# Reading a nanobody interface on HicB

A glutamate stood out from a helix of the Escherichia coli HicB family protein, offering its carboxylate as a hydrogen-bond acceptor beside the nonpolar side chains of a strand. This surface was the target for a nanobody. All structures and effects on binding described here were computed, and none was tested by experiment.

Target sequence: MMKTRLLISQASNIITIKGQPAAVTFEADINAFRGKFLNVNGYCDFVATSIEALYREGESALDEWMADCEEDGIALFVKKSKNA

Starting nanobody: QVQLQESGGGLVAAGGSLRLSCAASGNVSSIKYVGWYRQAPGKERELVASISSLGTEIYADSVKGRFTISRDNAKNTVYLAMASLKPEDTAVYYCAASVRRYISVPIFSEEWYSYWGQGTQVTVSS

Predicted structure:
């Protein structure tokens, strides 16, 4: 057994949902996959017990997060300041 | 605003079963997520189980296979069925509800939930 050199591409841990990248990790404490959208203001996280379900939960989470941001007047995505 | 009321706690012998209920009232149509947490004396509050608006059930590893979360939308009630109870399950169990996603906090953090019940004691004797 040797796990030290097993290459798992970091890019293989990224999924795309409605054009937005999300990092995927396995959370052993809850025995589930956790997705985290990478390019949002704050957190838009989701969990599921299969990759297929993770896509569905992620789409729902992003839709709800975008609706909440619009309602609260918050910018959806991280942007660089041009006049910093 | 949302009010949450837990019930169903009590004393049970090891190996026994209990079913907790979390009845929601008030603006219940705004509830997006419901979770069960527990806190044993001298320990941090920890996630036990949660159910999403799409029905995805998430369990802590320590309770998987023994506990089942479910909901009855007609009664605005979420249940935690606990089987094969162990003394280690002894804790105050809390129901929590999120009525909107907080953009600046992680999912399932204590700050992510807008409303909390008062807790119900579960005691498992050996």
């Amino acid at each position: 057994m040797m796990k030290t050199r097993l290459l798992i591409s970091q890019a293989s841990n990224i999924i795309t949902i409605k054009g937005q990248p999300a990092a995927v990790t396995f959370e052993a404490d809850i025995n589930a996959f956790r997705g985290k959208f990478l390019n949002v203001n704050g957190y838009c996280d989701f969990v599921a017990t299969s990759i297929e379900a993770l896509y569905r939960e992620g789409e729902s989470a992003l839709d709800e997060w975008m609706a909440d941001c619009e309602e609260d007047g918050i910018a959806l995505f991280v942007k660089k300041s041009k006049n910093a | 605003q949302v009010q949450l009321q837990e019930s169903g706690g009590g004393l049970v012998a090891a190996g026994g079963s209990l079913r907790l209920s979390c009845a929601a009232s008030g603006n219940v149509s705004s509830i997006k997520y419901v979770g069960w947490y527990r806190q044993a004396p001298g320990k941090e509050r920890e996630l036990v189980a949660s159910i999403s608006s799409l029905g995805t059930e998430i369990y802590a590893d320590s309770v998987k296979g023994r506990f089942t979360i479910s909901r009855d939308n007609a009664k605005n009630t979420v249940y935690l069925a606990m089987a094969s109870l162990k003394p280690e399950d002894t804790a105050v169990y809390y129901c929590a509800a999120s009525v909107r996603r907080y953009i600046s906090v992680p999912i399932f953090s204590e700050e992510w939930y807008s409303y909390w019940g008062q807790g119900t004691q579960v005691t498992v004797s050996s």

Numbering runs sequentially along each chain and follows no antibody scheme. At the start, the binder's CDR2 surrounded that glutamate, target Glu57: Ser52 and Thr56 hydrogen-bonded to it, and Leu54 lay against it. Binder Ile58 rested on target Ile30 and Val47, while in CDR3, Ile107 met target Arg34 and Phe108 met Val47. Each step was built on and compared with the parent, the best design up to that point.

## CDR2 and the other binding loops

Grafting L54D onto the parent loosened its predicted grip on the target. Binder Leu54 had covered target Arg56, Glu57 and Ser60, whereas the aspartate variant could not be placed reliably. Aspartate might in principle pair with Arg56, but it removed nonpolar surface and probably brought a negative charge too near Glu57.

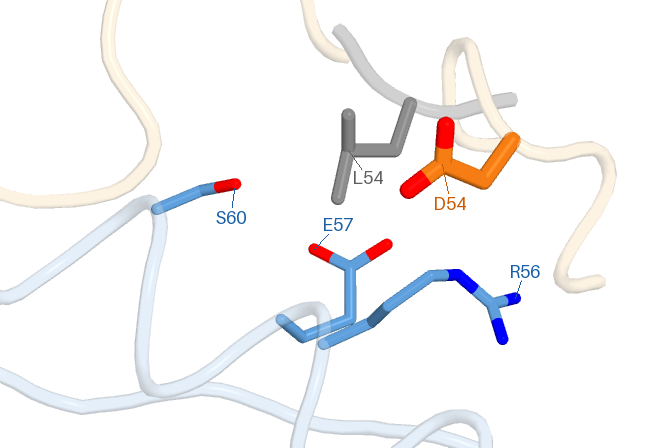
L54D beside target Arg56, Glu57 and Ser60, with the old side chain gray, the new one orange and target residues blue. Dashes in these pictures mark polar contacts in a single prediction; the description keeps to bonds found in a majority of the models.

The variant carrying Y33W in CDR1 and V105F in CDR3, modelled with the target, was seemingly a much stronger binder and became the parent. Neither original residue had made a lasting contact. Trp33 now brushed target Val47 and Glu57, Phe105 brushed target Tyr43, and binder Leu54 left Ser60. Larger aromatic groups may have filled spare room, but such light contacts hardly explained the gain, and neither mutation could be credited alone.

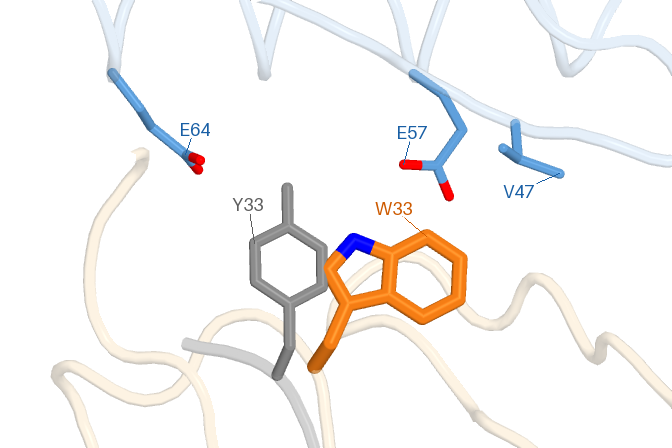
Y33W with target Val47, Glu57 and Glu64.

S52T was predicted to reduce binding. Threonine kept the serine's hydrogen bond to target Glu57 and also pressed against that residue. Elsewhere, binder Ser53 gained a hydrogen bond to target Glu64, and Trp33 and Leu54 gained packing. However, binder Lys32 lost its salt bridge to Glu64, and Thr56 left target Ala48. One extra methyl group apparently disturbed a close fit.

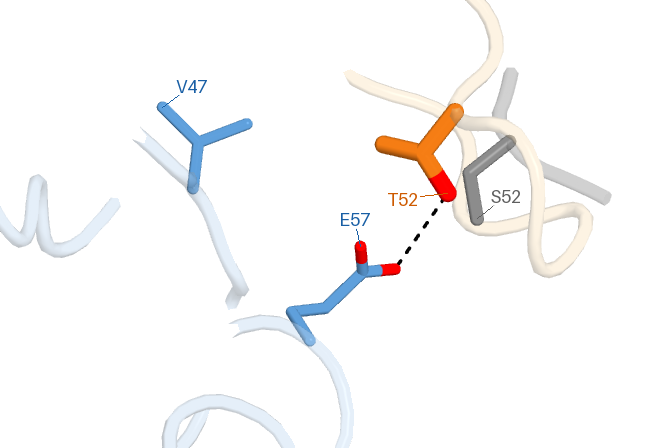
S52T with target Val47 and Glu57.

The S104T variant was expected to bind about as strongly as the parent, which was retained. Both serine and threonine only grazed target Tyr43, suggesting that this CDR3 position had room for a methyl group but little use for it. A new salt bridge between binder Arg101 and target Asp72 brought no evident net benefit.

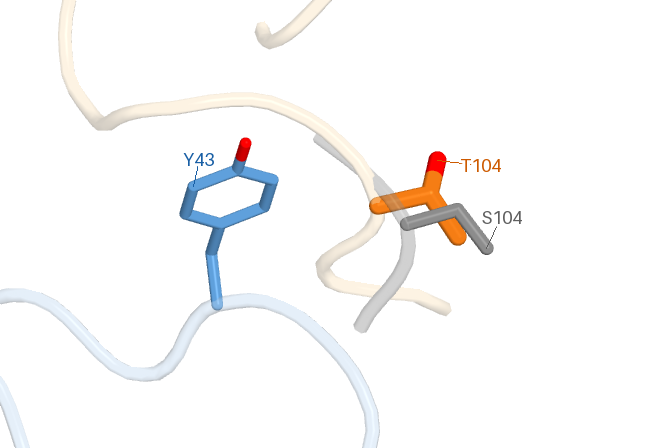
S104T next to target Tyr43.

## Around the target helix

Predicted affinity decreased following L54I. Isoleucine lay against target Arg56 and Glu57 just as leucine had, and binder Tyr102 even gained packing and a hydrogen bond with target Asp72. The contacts therefore did not explain the loss. Isoleucine branches closer to the backbone, which may have suited this part of CDR2 less well.

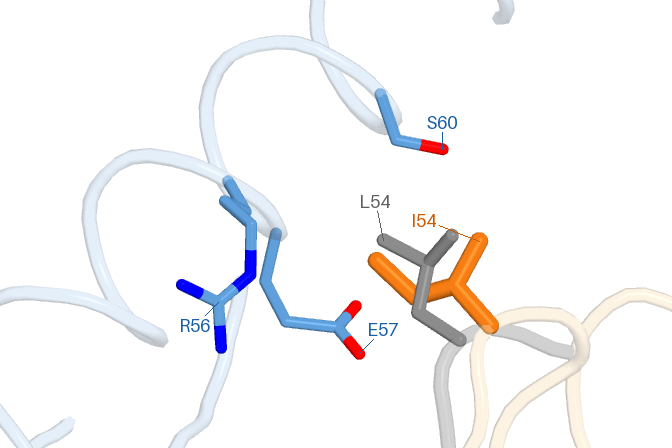
L54I with target Arg56, Glu57 and Ser60.

With L54R, the modelled binder held the target far less firmly. Leucine's packing on target Arg56 and Glu57 gave way to a complex with no dependable arrangement. A positive charge could have complemented Glu57, but would also have sat near Arg56. Both charges had now fared worse than leucine, suggesting a preference for a nonpolar side chain.

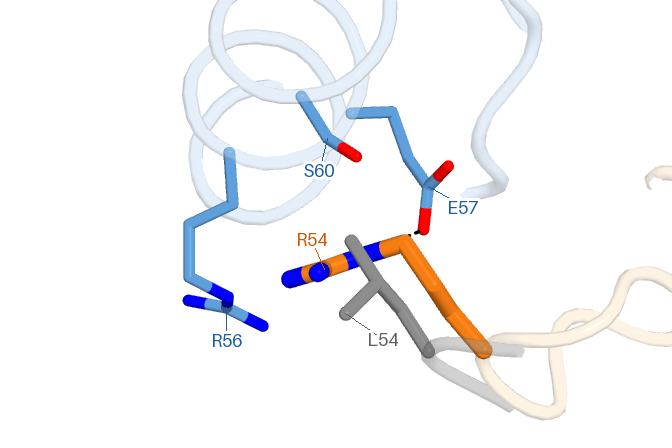
L54R with target Arg56, Glu57 and Ser60.

Introducing S52D greatly loosened the computed grip, and no convincing binding mode emerged. Binder Ser52 had hydrogen-bonded to target Glu57. A charged aspartate cannot donate that bond through its side chain, so the mutation probably exchanged an attraction for repulsion between two carboxylates.

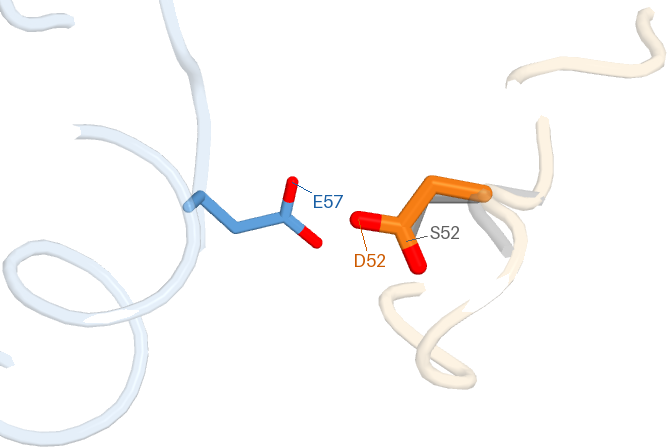
S52D near target Glu57, with the variant laid onto the earlier design's pose.

The variant combining the reversion W33Y with I103V appeared in the model to be a weaker binder. Tyr33 skimmed target Val47 and Glu57, as tryptophan had, and also Phe46, while binder Leu54 regained Ser60. In CDR3, Ile103 had packed against target Trp65 and Ile74 and made a backbone hydrogen bond with Tyr43, but the shorter valine merely grazed Tyr43. That lost anchorage was a plausible cause, although the two mutations were not separated.

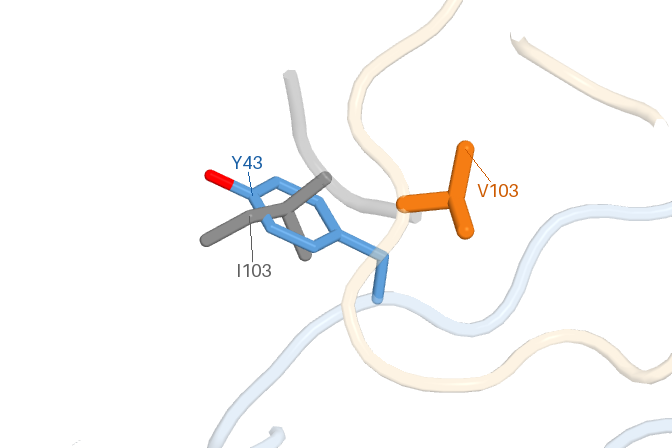
I103V near target Tyr43, with the old binder laid onto the new pose.

The prediction for S52Y was a sharp reduction in binding. The serine's hydrogen bond to target Glu57 was replaced by no trustworthy placement at all. Tyrosine also carries a hydroxyl, but at the far end of a large ring. Together with threonine and aspartate, it suggested that binder position 52 needed a very small, neutral donor.

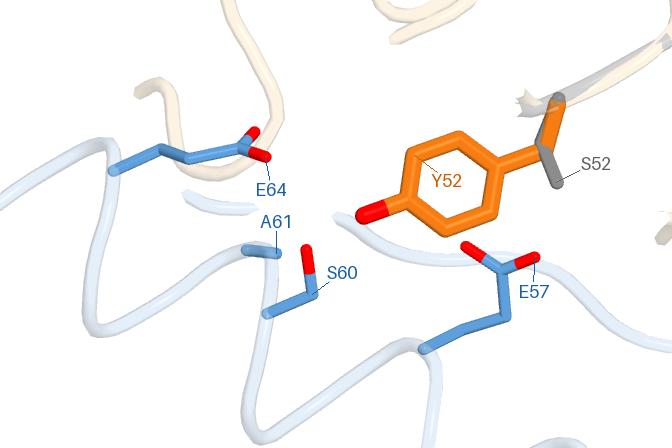
S52Y with target Glu57, Ser60, Ala61 and Glu64, the variant laid onto the earlier design's pose.

The L54Q variant was expected to bind much less strongly. Glutamine kept contact with target Glu57 and both touched and hydrogen-bonded to Ser60, but gave up leucine's packing on Arg56. The backbone hydrogen bond between binder framework Asp61 and target Asp29 also disappeared. One new polar contact apparently could not make up for these losses.

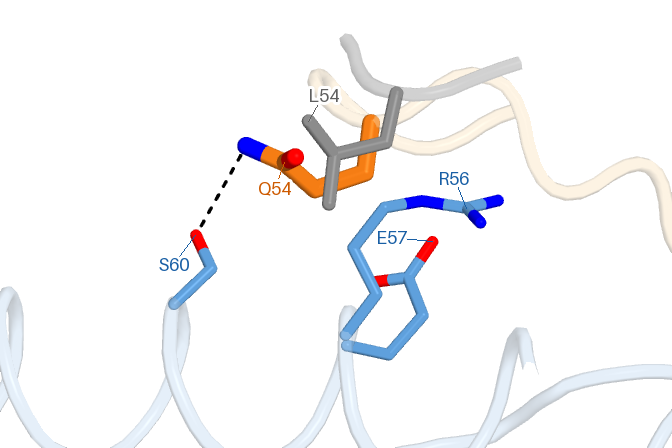
L54Q with target Arg56, Glu57 and Ser60.

Computed affinity fell following E57P, a mutation of the binder's own Glu57 in CDR2. Glutamate and proline alike made only marginal contact with target Thr49, and binder Tyr102 picked up packing and a hydrogen bond with target Asp72. These contacts left the decline unexplained. Proline restricts the backbone and lacks an amide hydrogen, so it may have strained the loop.

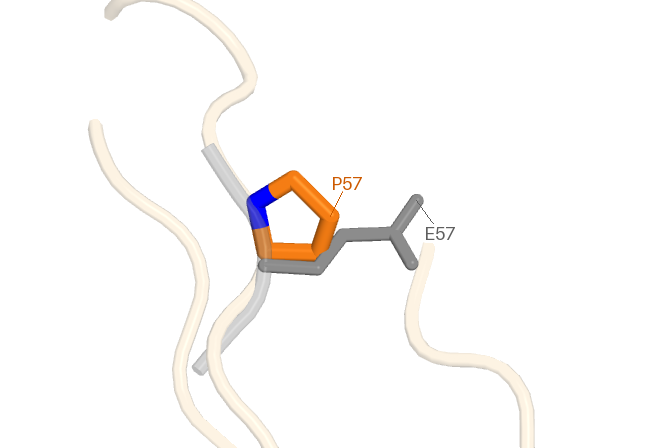
E57P, with no target residue close enough to be drawn.

## Across the helix and strands

With I103F, the binder was predicted to hold the target more firmly, and this variant became the parent. Phenylalanine preserved the backbone hydrogen bond with target Tyr43 and the packing on Trp65, while exchanging contact with Ile74 for Asp68. Its broad ring may have fitted the helix surface around the tryptophan better than isoleucine did.

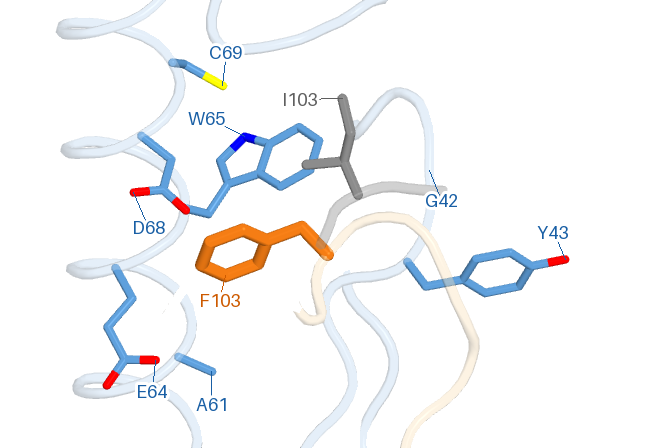
I103F among target residues including Tyr43, Trp65 and Asp68.

Grafting I58Y and F105I together onto the parent greatly loosened its predicted grip. Tyr58 kept target Ile30 but lost Val47, and Ile105 lost the phenylalanine's light contact with target Tyr43. Although binder Trp33 settled onto Val47, three hydrogen bonds involving the binder's backbone vanished: Asp61 to target Asp29, Phe103 to Tyr43, and Ile107 to Asp45. The binder seemed to have shifted across the site, and either mutation could have been responsible.

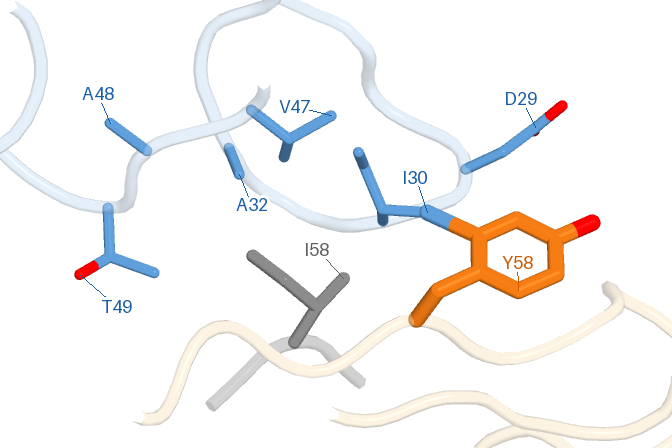
I58Y with target residues including Ile30, Val47 and Thr49.

The modelled R101L variant was seemingly a far stronger binder and took over as the parent. Binder Arg101 had only skimmed target Asp68. Leucine instead lay along Ser60, Ala61 and Glu64, with a backbone hydrogen bond to Glu64. Binder Tyr102 gained packing and a hydrogen bond with Asp68, and Trp33 packed against target Val47.

CDR3 appeared to reseat itself, since Phe103 lost its backbone bond with target Tyr43, Pro106 left Tyr43, and Ile107 lost its backbone bond to Asp45. Although this helix was acidic, a snug nonpolar fit over its small residues apparently mattered more than a loosely placed positive charge.

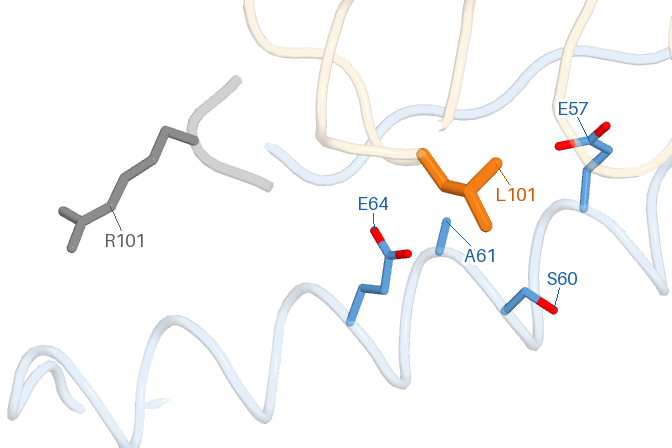
R101L with target Glu57, Ser60, Ala61 and Glu64, the old binder laid onto the new pose.

Together, F105A and I107D were predicted to reduce binding severely. Ala105 still met target Tyr43, as phenylalanine had, and also reached Asp45. Ile107 had packed against target Arg34, but aspartate scarcely touched it, despite their opposite charges. Binder Phe103 also lost contact with target Phe46. Removing two large nonpolar side chains probably undermined CDR3, though their individual shares remained unknown.

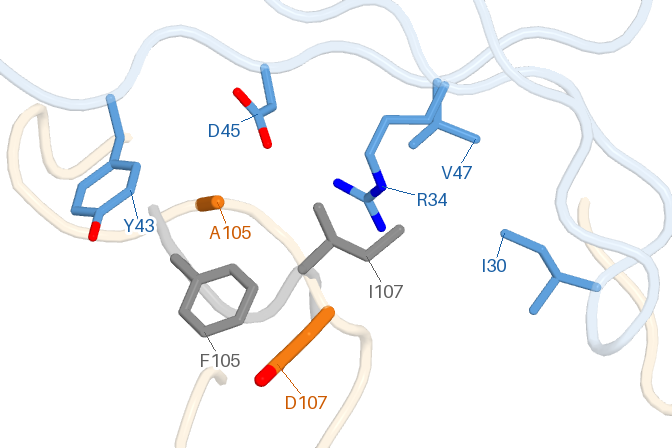
F105A and I107D with target residues including Arg34, Tyr43 and Asp45.

The T56R variant was expected to bind far less strongly, and its position on the target could not be established. Binder Thr56 had nestled against target Ala48 and Glu57 while hydrogen-bonding to the glutamate. Arginine offered a complementary charge but was probably too long for that space.

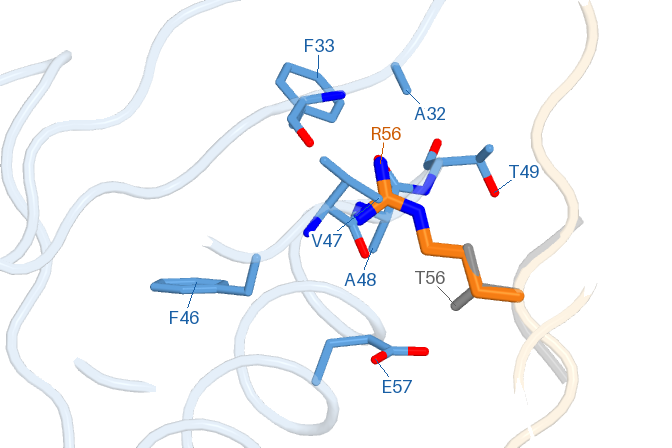
T56R with target residues including Val47, Ala48 and Glu57, the variant laid onto the earlier design's pose.

## The whole interface

The best design carried Y33W, R101L, I103F and V105F. It was predicted to bind far better than the starting nanobody, and its interface was modelled with confidence.

Final sequence: QVQLQESGGGLVAAGGSLRLSCAASGNVSSIKWVGWYRQAPGKERELVASISSLGTEIYADSVKGRFTISRDNAKNTVYLAMASLKPEDTAVYYCAASVRLYFSFPIFSEEWYSYWGQGTQVTVSS

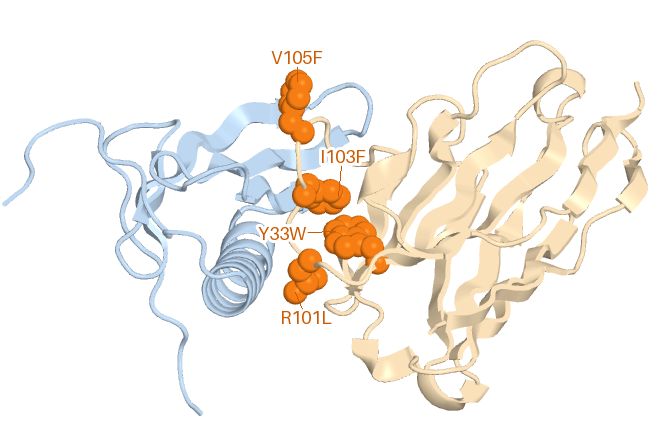
The final complex, with the target pale blue, the binder pale orange and the side chains that differ from the start as orange spheres.

Around target Glu57, the predictions favored small hydroxyl donors at binder positions 52 and 56, with leucine at 54. Further along the helix, they favored nonpolar Leu101 over target Ser60, Ala61 and Glu64. The model also used binder Tyr102 to cover Trp65 and hydrogen-bond to Asp68, and binder Lys32 to form a salt bridge with Glu64.

On the strands and adjoining loops, the favored design presented nonpolar and aromatic side chains. Binder Trp33, Ile58, Phe103 and Phe108 converged on target Val47, while Phe105 met Tyr43 and Ile107 met Arg34. Backbone hydrogen bonds joined binder Asp61 to target Asp29, and Phe103, in its final placement, to target Asp45.

The predictions argued against added bulk or charge at binder positions 52 and 56, polar residues or isoleucine at 54, proline at 57, and stripping nonpolar bulk from CDR3. On this target, they favored close fit over charge matching alone.